Biochemist: The target is an archaeal glutaredoxin family protein, possibly one domain of a longer chain. Glutaredoxins are known for redox chemistry at a cysteine motif, here C24-P25-W26-C27. Around it, this site poses a mixed problem. L21, P25, W26 and L62 offer greasy surface, while the loops at G68-V70 and G84-K86 expose backbone that wants hydrogen-bonding partners. K54, R58 and K86 add positive charge, with E51 and D47 as negative spots nearby. A small helical binder has to satisfy all of that at once. These are the two chains.

Target: MELFEKVEGSKDDHKVKLYALSTCPWCKKTKKLLESLDVQYYYIDLDTATEEKKNEVRDELLELNPSGNVPTIIIDEGDEIIVGFKEEKIKEILED

Starting binder: NKLVEFMRKNGVSEKLIERFKKYQEKEKLSERQEELWFELIRLFAEGKFDKRPKEIIEELNKERLKRGADSFSLLPYLIYEDYYRLVHQ

Structure prediction before any mutation:
């Protein structure tokens, strides 16, 4: 989690990790949705991380989502994996 | 596959070429996207990692958005990072 930025939220019953790019409009929409739901989450913008630890994070993402597309949300160590901006799916899992 | 042959000639790993072939089949690249990929690989082979490669990567993902995608591909970034490390070791 050292490379991930923490975003505080009152709903912390799930471990929510967002893999993103800083230039991706769908990633920005995903961040805004999570924040509007007051969900605690962690994110990394892979285009701004340049160190050896970034490669490890990318390997983790590609293991769970081989397509390597962003945004990708990994919930509870892979219990749920959401690829792309899926507003209704995000609400279904996290709004509760 | 001209783009795959070009990538191989320029030292792209077989692992990344395999991922690219899957990406290429799924995305059904336009003529413009193929031209951008050729330019990107050529710049990498020339050792250029400045502003232009990053602009090309953004353009490739913008083309996905124009086609109704709700996600961006990391593949250009994976190839960029891998190639950068090979050149700068």
């Amino acid at each position: 989690m050292e490379l991930f930025e923490k975003v505080e939220g009152s709903k912390d019953d799930h471990k929510v990790k967002l893999y993103a790019l800083s230039t991706c409009p769908w990633c920005k929409k995903t961040k805004k949705l999570l924040e509007s739901l007051d969900v605690q989450y962690y994110y990394i913008d892979l285009d701004t991380a340049t160190e050896e630890k970034k490669n490890e994070v990318r390997d983790e993402l590609l293991e769970l989502n081989p397509s390597g597309n962003v945004p990708t949300i990994i919930i509870d160590e892979g219990d749920e994996i959401i690829v792309g901006f899926k507003e209704e799916k995000i609400k279904e899992i996290l709004e509760d | 596959n001209k783009l795959v042959e070009f990538m191989r000639k320029n030292g792209v790993s077989e692992k990344l070429i395999e991922r690219f072939k899957k990406y290429q089949e799924k995305e059904k690249l336009s003529e413009r996207q193929e031209e951008l990929w050729f330019e990107l690989i050529r710049l990498f082979a020339e050792g250029k990692f400045d502003k232009r490669p990053k602009e090309i990567i953004e353009e490739l993902n913008k083309e996905r958005l124009k086609r109704g995608a709700d996600s961006f591909s990391l593949l250009p970034y994976l190839i960029y990072e891998d190639y950068y490390r090979l050149v700068h070791q």

Structural biologist: One caution applies throughout: the structures and the effects on binding all come from a prediction model, and none has been measured at the bench.

Biochemist: Start with E58A+L74R. In the binder, E58 sits on helix 4 and only grazes the target's T23. L74, on helix 5, packs against L21, L46, G68 and V70 and shares a backbone-backbone hydrogen bond with G68. What happens when the first loses its charge and the second gains one?

Structural biologist: The predicted effect is negative, so the starting design stays the best design so far. The model finds no reliable placement for this variant, which leaves no new contacts to read. A likely reason is that R74 puts a charge where a greasy side chain was packed, but the two mutations are not separated.

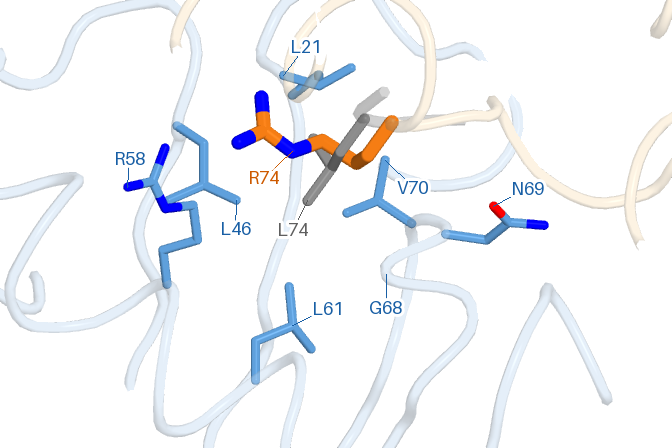
Close-up of L74R, with the old side chain in gray, the new one in orange and the target's L21, L46, R58, L61, G68, N69 and V70 in blue. The close-ups each come from a single predicted structure, whose polar contacts are dashed; the text follows the consensus of the predictions, so the two can differ.

Biochemist: Next is D70L+E81A. D70 lies in the binder's loop before helix 5, packing on W26 and G84, pairing with the backbone of F85 and forming a salt bridge with K86. E81, on helix 5, makes a salt bridge with K54 and packs on R58. Both acids become uncharged.

Structural biologist: This is a poorer predicted binder than the starting design, which is kept. Again the predicted pose is too uncertain to interpret. The variant gives up two acids that face target lysines, and losing both together may be the problem. It cannot say which matters more.

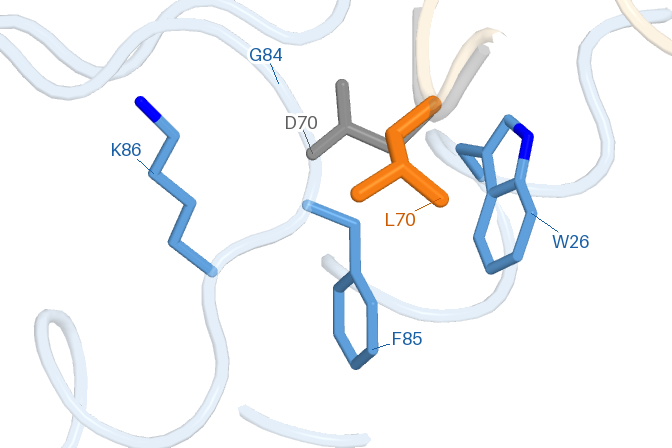
Close-up of D70L, with the target's W26, G84, F85 and K86.

Biochemist: Now R19N alone. R19 is on helix 2, and its side chain hydrogen-bonds to the backbone of P66. Asparagine is shorter and uncharged, but still polar.

Structural biologist: The predicted effect is neutral, and the best design so far is unchanged. N19 keeps the hydrogen bond to the P66 backbone and also packs on L62 and P66. Elsewhere, the binder's K22 now packs on P66 and its L78 on R58. Presumably the polar group is what counts here, more than the positive charge.

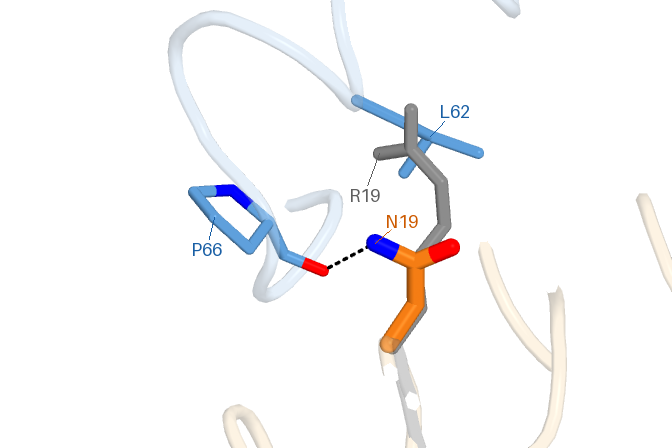
Close-up of R19N, with the old binder laid onto the new pose, beside the target's L62 and P66.

Biochemist: R64K swaps one positive side chain for another on helix 4. R64 has only slight contact with the target's N69.

Structural biologist: Binding is predicted to be about the same, so nothing is carried forward. K64 touches N69 as lightly as R64 did, while F72 gains packing on W26 and L78 on R58. With the charge kept and so little contact at stake, a flat result is unsurprising.

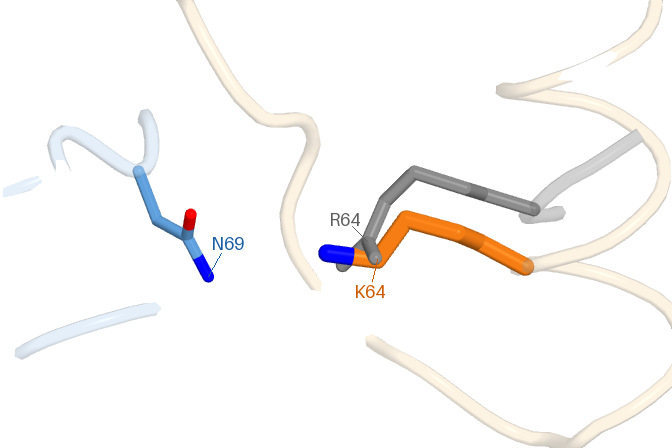
Close-up of R64K, with the target's N69.

Biochemist: F72P, then. F72 is in the binder's loop, packed among L21, C24 and P25, with a backbone-backbone hydrogen bond to V70. Proline is also nonpolar, but it is smaller and has no aromatic ring.

Structural biologist: The mutation makes a poorer predicted binder, and F72 stays. The model no longer places the binder with any confidence. The likely loss is the broad aromatic face that filled the space beside C24 and P25.

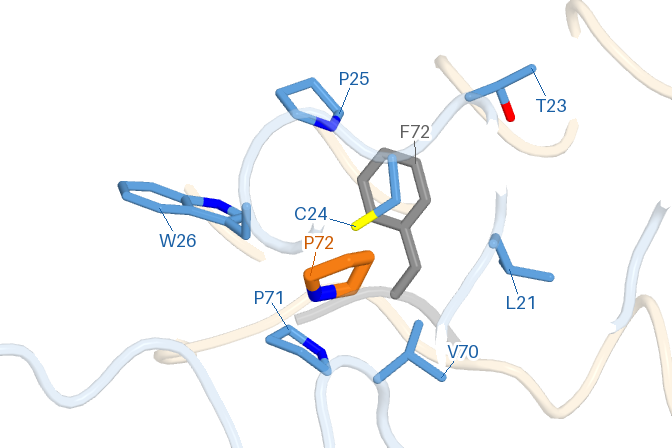
Close-up of F72P, with the target's L21, T23, C24, P25, W26, V70 and P71.

Biochemist: E58M+R85A returns to E58, the helix 4 residue that grazes T23. It also shortens R85, on helix 5, which hydrogen-bonds to N55.

Structural biologist: The predicted effect is neither positive nor negative, and the starting design remains in place. M58 now packs on T23, while A85 has no lasting contact with the target. A small greasy gain may offset a lost polar contact, though the pair could hide other effects.

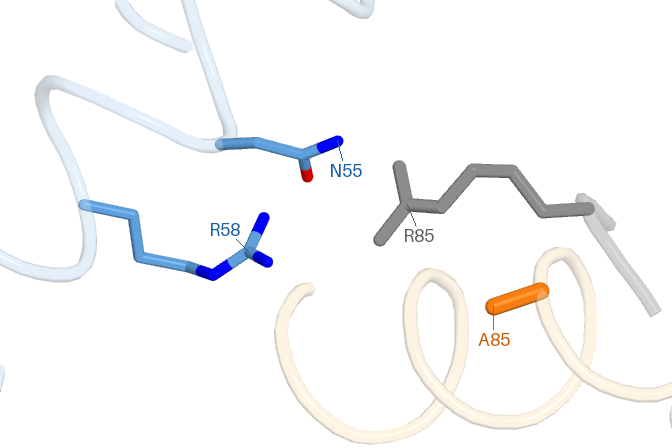
Close-up of R85A, with the target's N55 and R58.

Biochemist: What about L65M+D70M? L65, on helix 4, packs on P25 and W26. D70 has the W26 and G84 packing, the F85 backbone pairing and the K86 salt bridge. Here methionine takes both places.

Structural biologist: As a predicted binder, this variant is on a par with the best design so far, which does not change. M65 still packs on P25 and W26. M70 packs on W26 and F85 and keeps the backbone pairing with F85, but the K86 salt bridge is gone, as is S71's hydrogen bond to N69. Flexible, greasy methionine possibly makes up in packing for some of the lost charge.

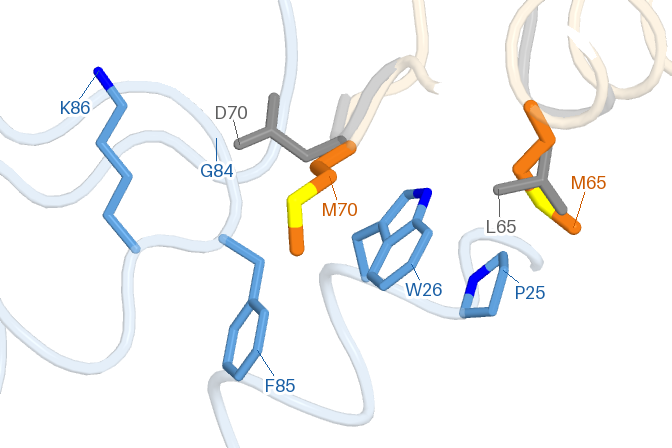
Close-up of D70M and L65M, with the target's P25, W26, G84, F85 and K86.

Biochemist: L65M also appears with L74M. L65 packs on P25 and W26; L74 packs on L21, L46, G68 and V70 and has its backbone link to G68.

Structural biologist: No real change is predicted, so both leucines stay. M65 keeps P25 but loses W26. M74 holds all four packing partners without the backbone hydrogen bond to G68, and D70's side chain gains one to the backbone of F85. Methionine is nonpolar like leucine, which probably explains why it is tolerated.

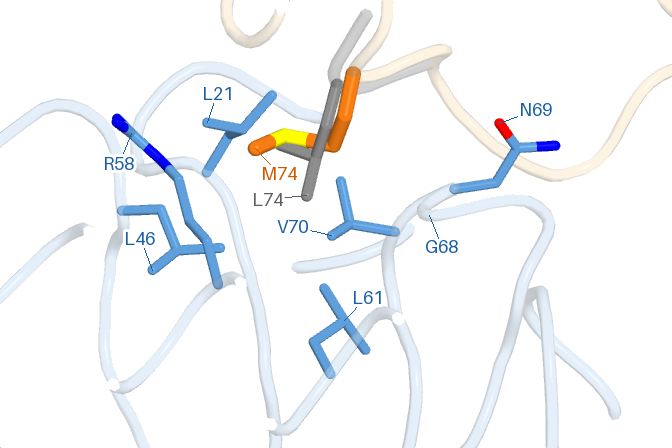
Close-up of L74M, with the target's L21, L46, R58, L61, G68, N69 and V70.

Biochemist: R64H+D70R changes the light N69 contact at position 64 and reverses the charge at position 70, where D70 pairs with K86 and packs on W26 and G84.

Structural biologist: The predicted effect is negative, and the best design so far stands. No trustworthy pose emerges. R70 would bring positive charge towards K86, so repulsion is a reasonable suspicion, although H64 changes at the same time.

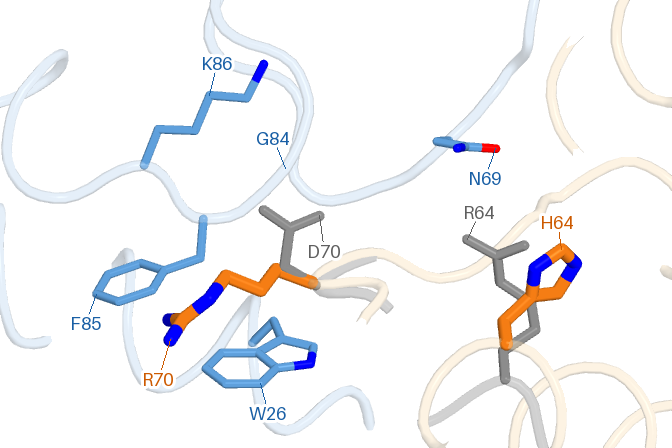
Close-up of D70R and R64H, with the target's W26, N69, G84, F85 and K86.

Biochemist: S73Y+L78W adds two large aromatic side chains. S73, in the loop, has only marginal contact with G68 and N69. L78, on helix 5, packs on L62.

Structural biologist: It is a poorer predicted binder, and neither mutation is kept. The predicted placement is unreliable. Bulk is the obvious suspect, since both new side chains are much larger than the old ones, but the variant does not show which one does the harm.

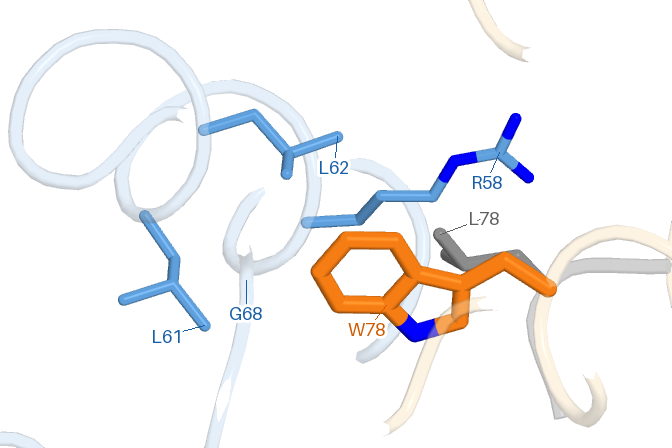
Close-up of L78W, with the target's R58, L61, L62 and G68.

Biochemist: F72Y keeps the aromatic ring and adds a hydroxyl. F72 packs on L21, C24 and P25 and pairs through its backbone with V70.

Structural biologist: This one is a better predicted binder, and Y72 is carried forward. It keeps every one of those contacts. Two hydrogen bonds also appear elsewhere: E58 to T23, and D70's side chain to the backbone of F85. The ring is evidently still accommodated, and the added polarity may suit this mixed surface, but the contacts do not show the hydroxyl's own role.

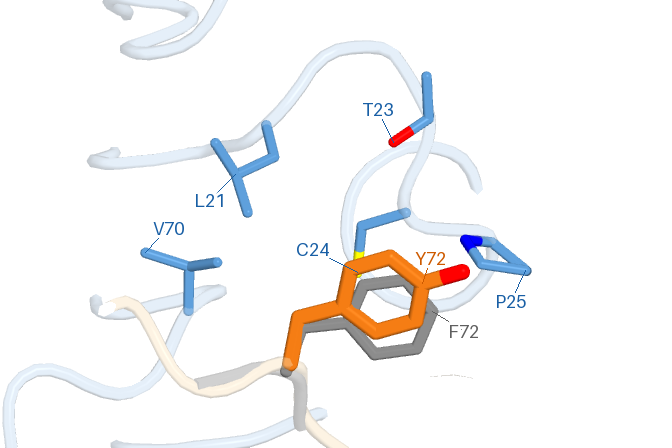
Close-up of F72Y, with the target's L21, T23, C24, P25 and V70.

Biochemist: On top of Y72 comes E46K+L78M. E46, on helix 3, has no lasting contact with the target. L78 now packs on both R58 and L62.

Structural biologist: The predicted effect is positive, so both mutations join the best design so far. K46 still has no steady contact, M78 packs on the same two residues, and Y72 adds packing on T23. Yet three hydrogen bonds disappear: S71 to N69, L74's backbone to G68, and R85 to N55. The contacts therefore do not explain the gain, and credit cannot be divided between the two.

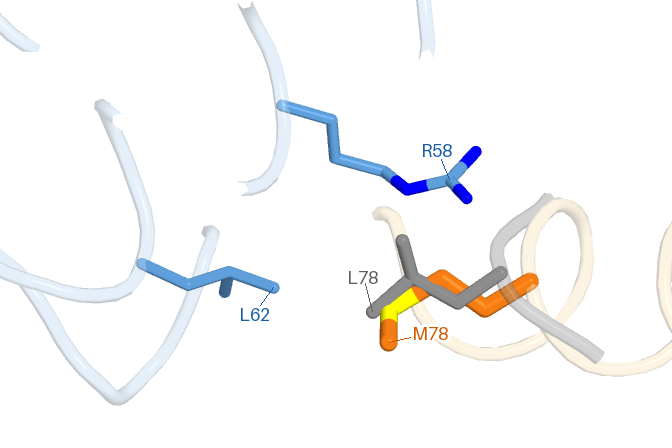
Close-up of L78M, with the target's R58 and L62.

Biochemist: L65V+S71T is next. L65 packs on P25 and W26, and S71, in the loop, packs on N69. Valine is smaller than leucine; threonine is serine with an extra methyl group.

Structural biologist: The pair yields a better predicted binder, and both are kept. V65 still packs on W26 but drops P25, while T71 packs on V70 as well as N69. Threonine's extra methyl may help by covering V70, though the variant does not isolate it from V65.

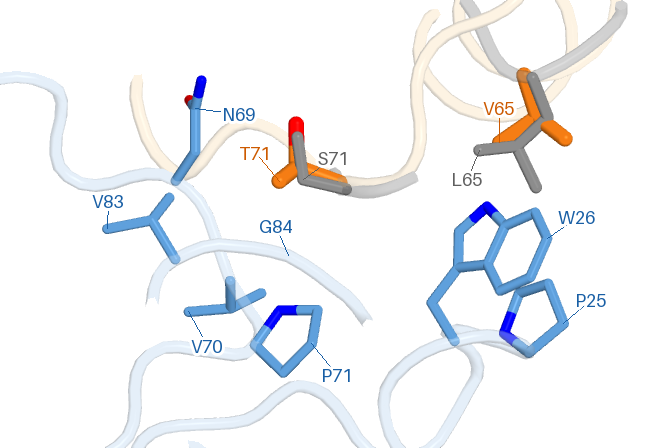
Close-up of S71T and L65V, with the target's P25, W26, N69, V70, P71, V83 and G84.

Biochemist: Then A69S+S73L, two more loop positions. A69 has faint contact with W26, and S73 has the same sort of contact with L21 and N69. One becomes more polar, the other greasier.

Structural biologist: Binding is predicted to improve, and S69 and L73 enter the best design so far. S69 makes a backbone hydrogen bond to W26, while L73 touches L21 and N69 no more than serine did. L74 shifts its contacts, gaining R58 packing and a backbone hydrogen bond to N69 but losing L21. Y72 also loses L21, and E58 loses T23. The new backbone bonds may contribute, but the separate effects remain unknown.

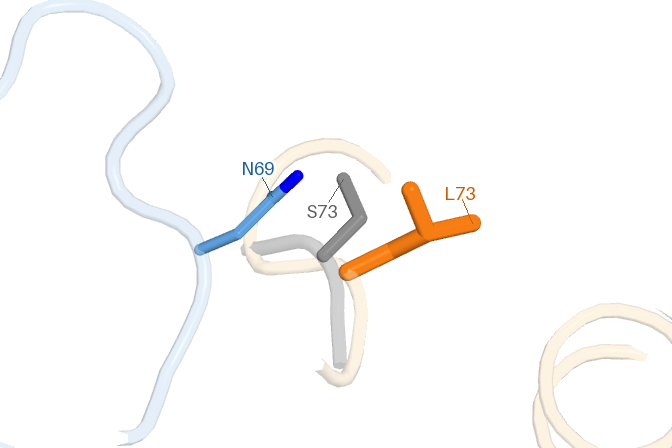
Close-up of S73L, with the target's N69.

Biochemist: T71M+Y77F enlarges one side chain and removes a hydroxyl from another. T71 packs on N69 and V70; Y77, on helix 5, packs on L21 and D47.

Structural biologist: The predicted effect is strongly negative, so T71 and Y77 remain. Oddly, the contacts look healthy. M71 keeps N69 and V70 and adds G84, F77 keeps L21 and D47, and E81 gains packing on K54. Only L74's packing on R58 is lost. That does not account for so large a drop, and the two mutations are not separated.

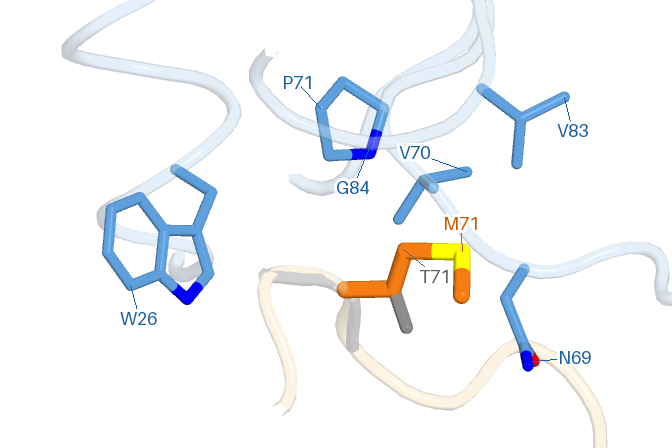
Close-up of T71M, with the target's W26, N69, V70, P71, V83 and G84.

Biochemist: E55R+E81D reverses a charge on helix 4, where E55 has no steady target contact, and shortens the acid on helix 5, where E81 forms salt bridges with K54 and R58.

Structural biologist: The variant is predicted to bind about equally well, and the best design so far is retained. D81 keeps both salt bridges, and R55 still makes no steady contact. E58 regains its hydrogen bond to T23, and Y72 its packing on L21. Keeping the negative charge at position 81 probably matters more than its exact length.

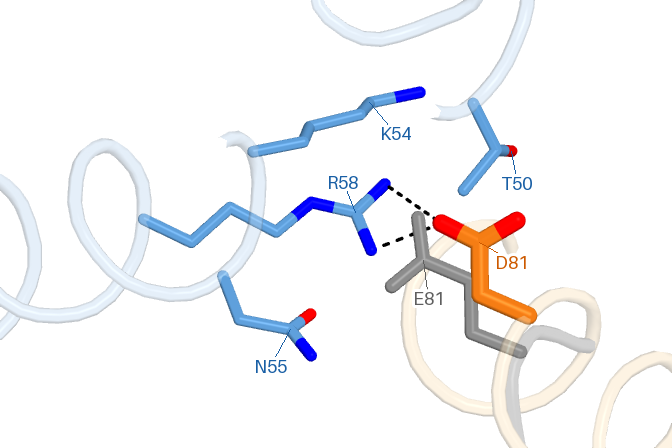
Close-up of E81D, with the target's T50, K54, N55 and R58.

Biochemist: E18K+E81D pairs that same shorter acid with a charge reversal on helix 2. E18 has no steady contact, and E81 bridges K54 and R58.

Structural biologist: Once more the predicted effect is neutral, and neither mutation is adopted. K18 stays out of steady contact. D81 holds both salt bridges but lies near E51, another negative charge. That mild repulsion could offset some benefit, though the overall prediction barely moves.

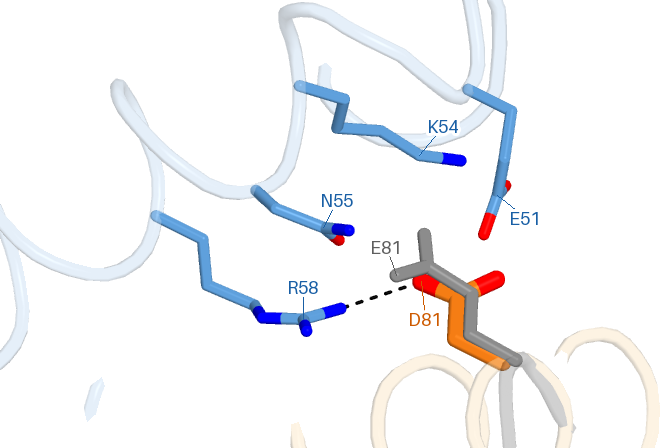
Close-up of E81D in the variant that also carries E18K, with the target's E51, K54, N55 and R58.

Biochemist: So which design finishes as the overall best?

Structural biologist: The one carrying F72Y, E46K, L78M, L65V, S71T, A69S and S73L. It is a far better predicted binder than the starting design, and its interface is modelled with confidence.

Final binder: NKLVEFMRKNGVSEKLIERFKKYQEKEKLSERQEELWFELIRLFAKGKFDKRPKEIIEELNKERVKRGSDTYLLLPYMIYEDYYRLVHQ

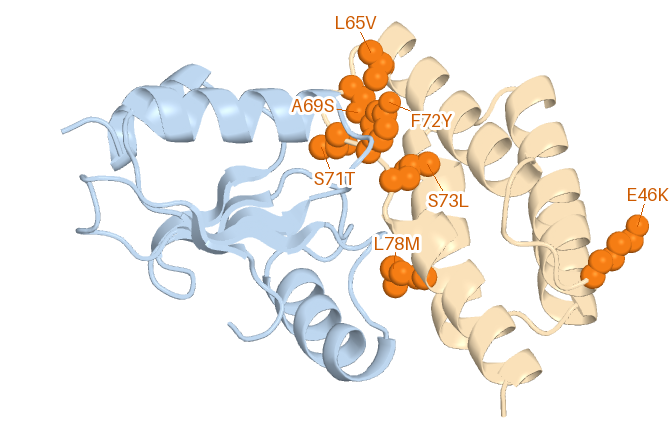
The whole final complex, with the target in pale blue, the binder in pale orange and the side chains that differ from the start as orange spheres.

Biochemist: What does this target want from a binder, then?

Structural biologist: The predictions favor a loop from 69 to 72 that meets the target's exposed backbone, followed by a helix that covers its greasy and charged patches. Position 72 gives the clearest lesson, because its mutations are tested alone: an aromatic side chain suits the space by C24 and P25, tyrosine is preferred to phenylalanine, and proline is to be avoided.

At 70, an acid suits K86. Methionine passes in one pair, so the charge is not strictly essential, but the variants with leucine or arginine there do worse. At 81, either acid serves K54 and R58; the only variant without one also loses D70, so its failure is shared.

Positions 74 and 78 call for medium-sized, nonpolar side chains against L46, R58, G68 and L62. Leucine or methionine works at 74, and methionine sits in the final design at 78. Charge at 74 and tryptophan at 78 are risky choices, though both are tested only in pairs. Position 65 accepts leucine, methionine or valine near W26.

Threonine fits at 71 and tyrosine at 77, where changing both at once is costly for reasons the contacts do not reveal. At 19, a polar side chain that reaches the P66 backbone is enough. R85 looks less important: its hydrogen bond to N55 is gone from the final design, where it sits near the like-charged R58.

Biochemist: And the broader caution?

Structural biologist: More contact is not automatically better. M71 touches more of the target, yet its variant is predicted to be far poorer, while E46K+L78M loses hydrogen bonds and is predicted to improve. The contacts are a guide to sensible chemistry, and only experiments can show whether any of these designs binds.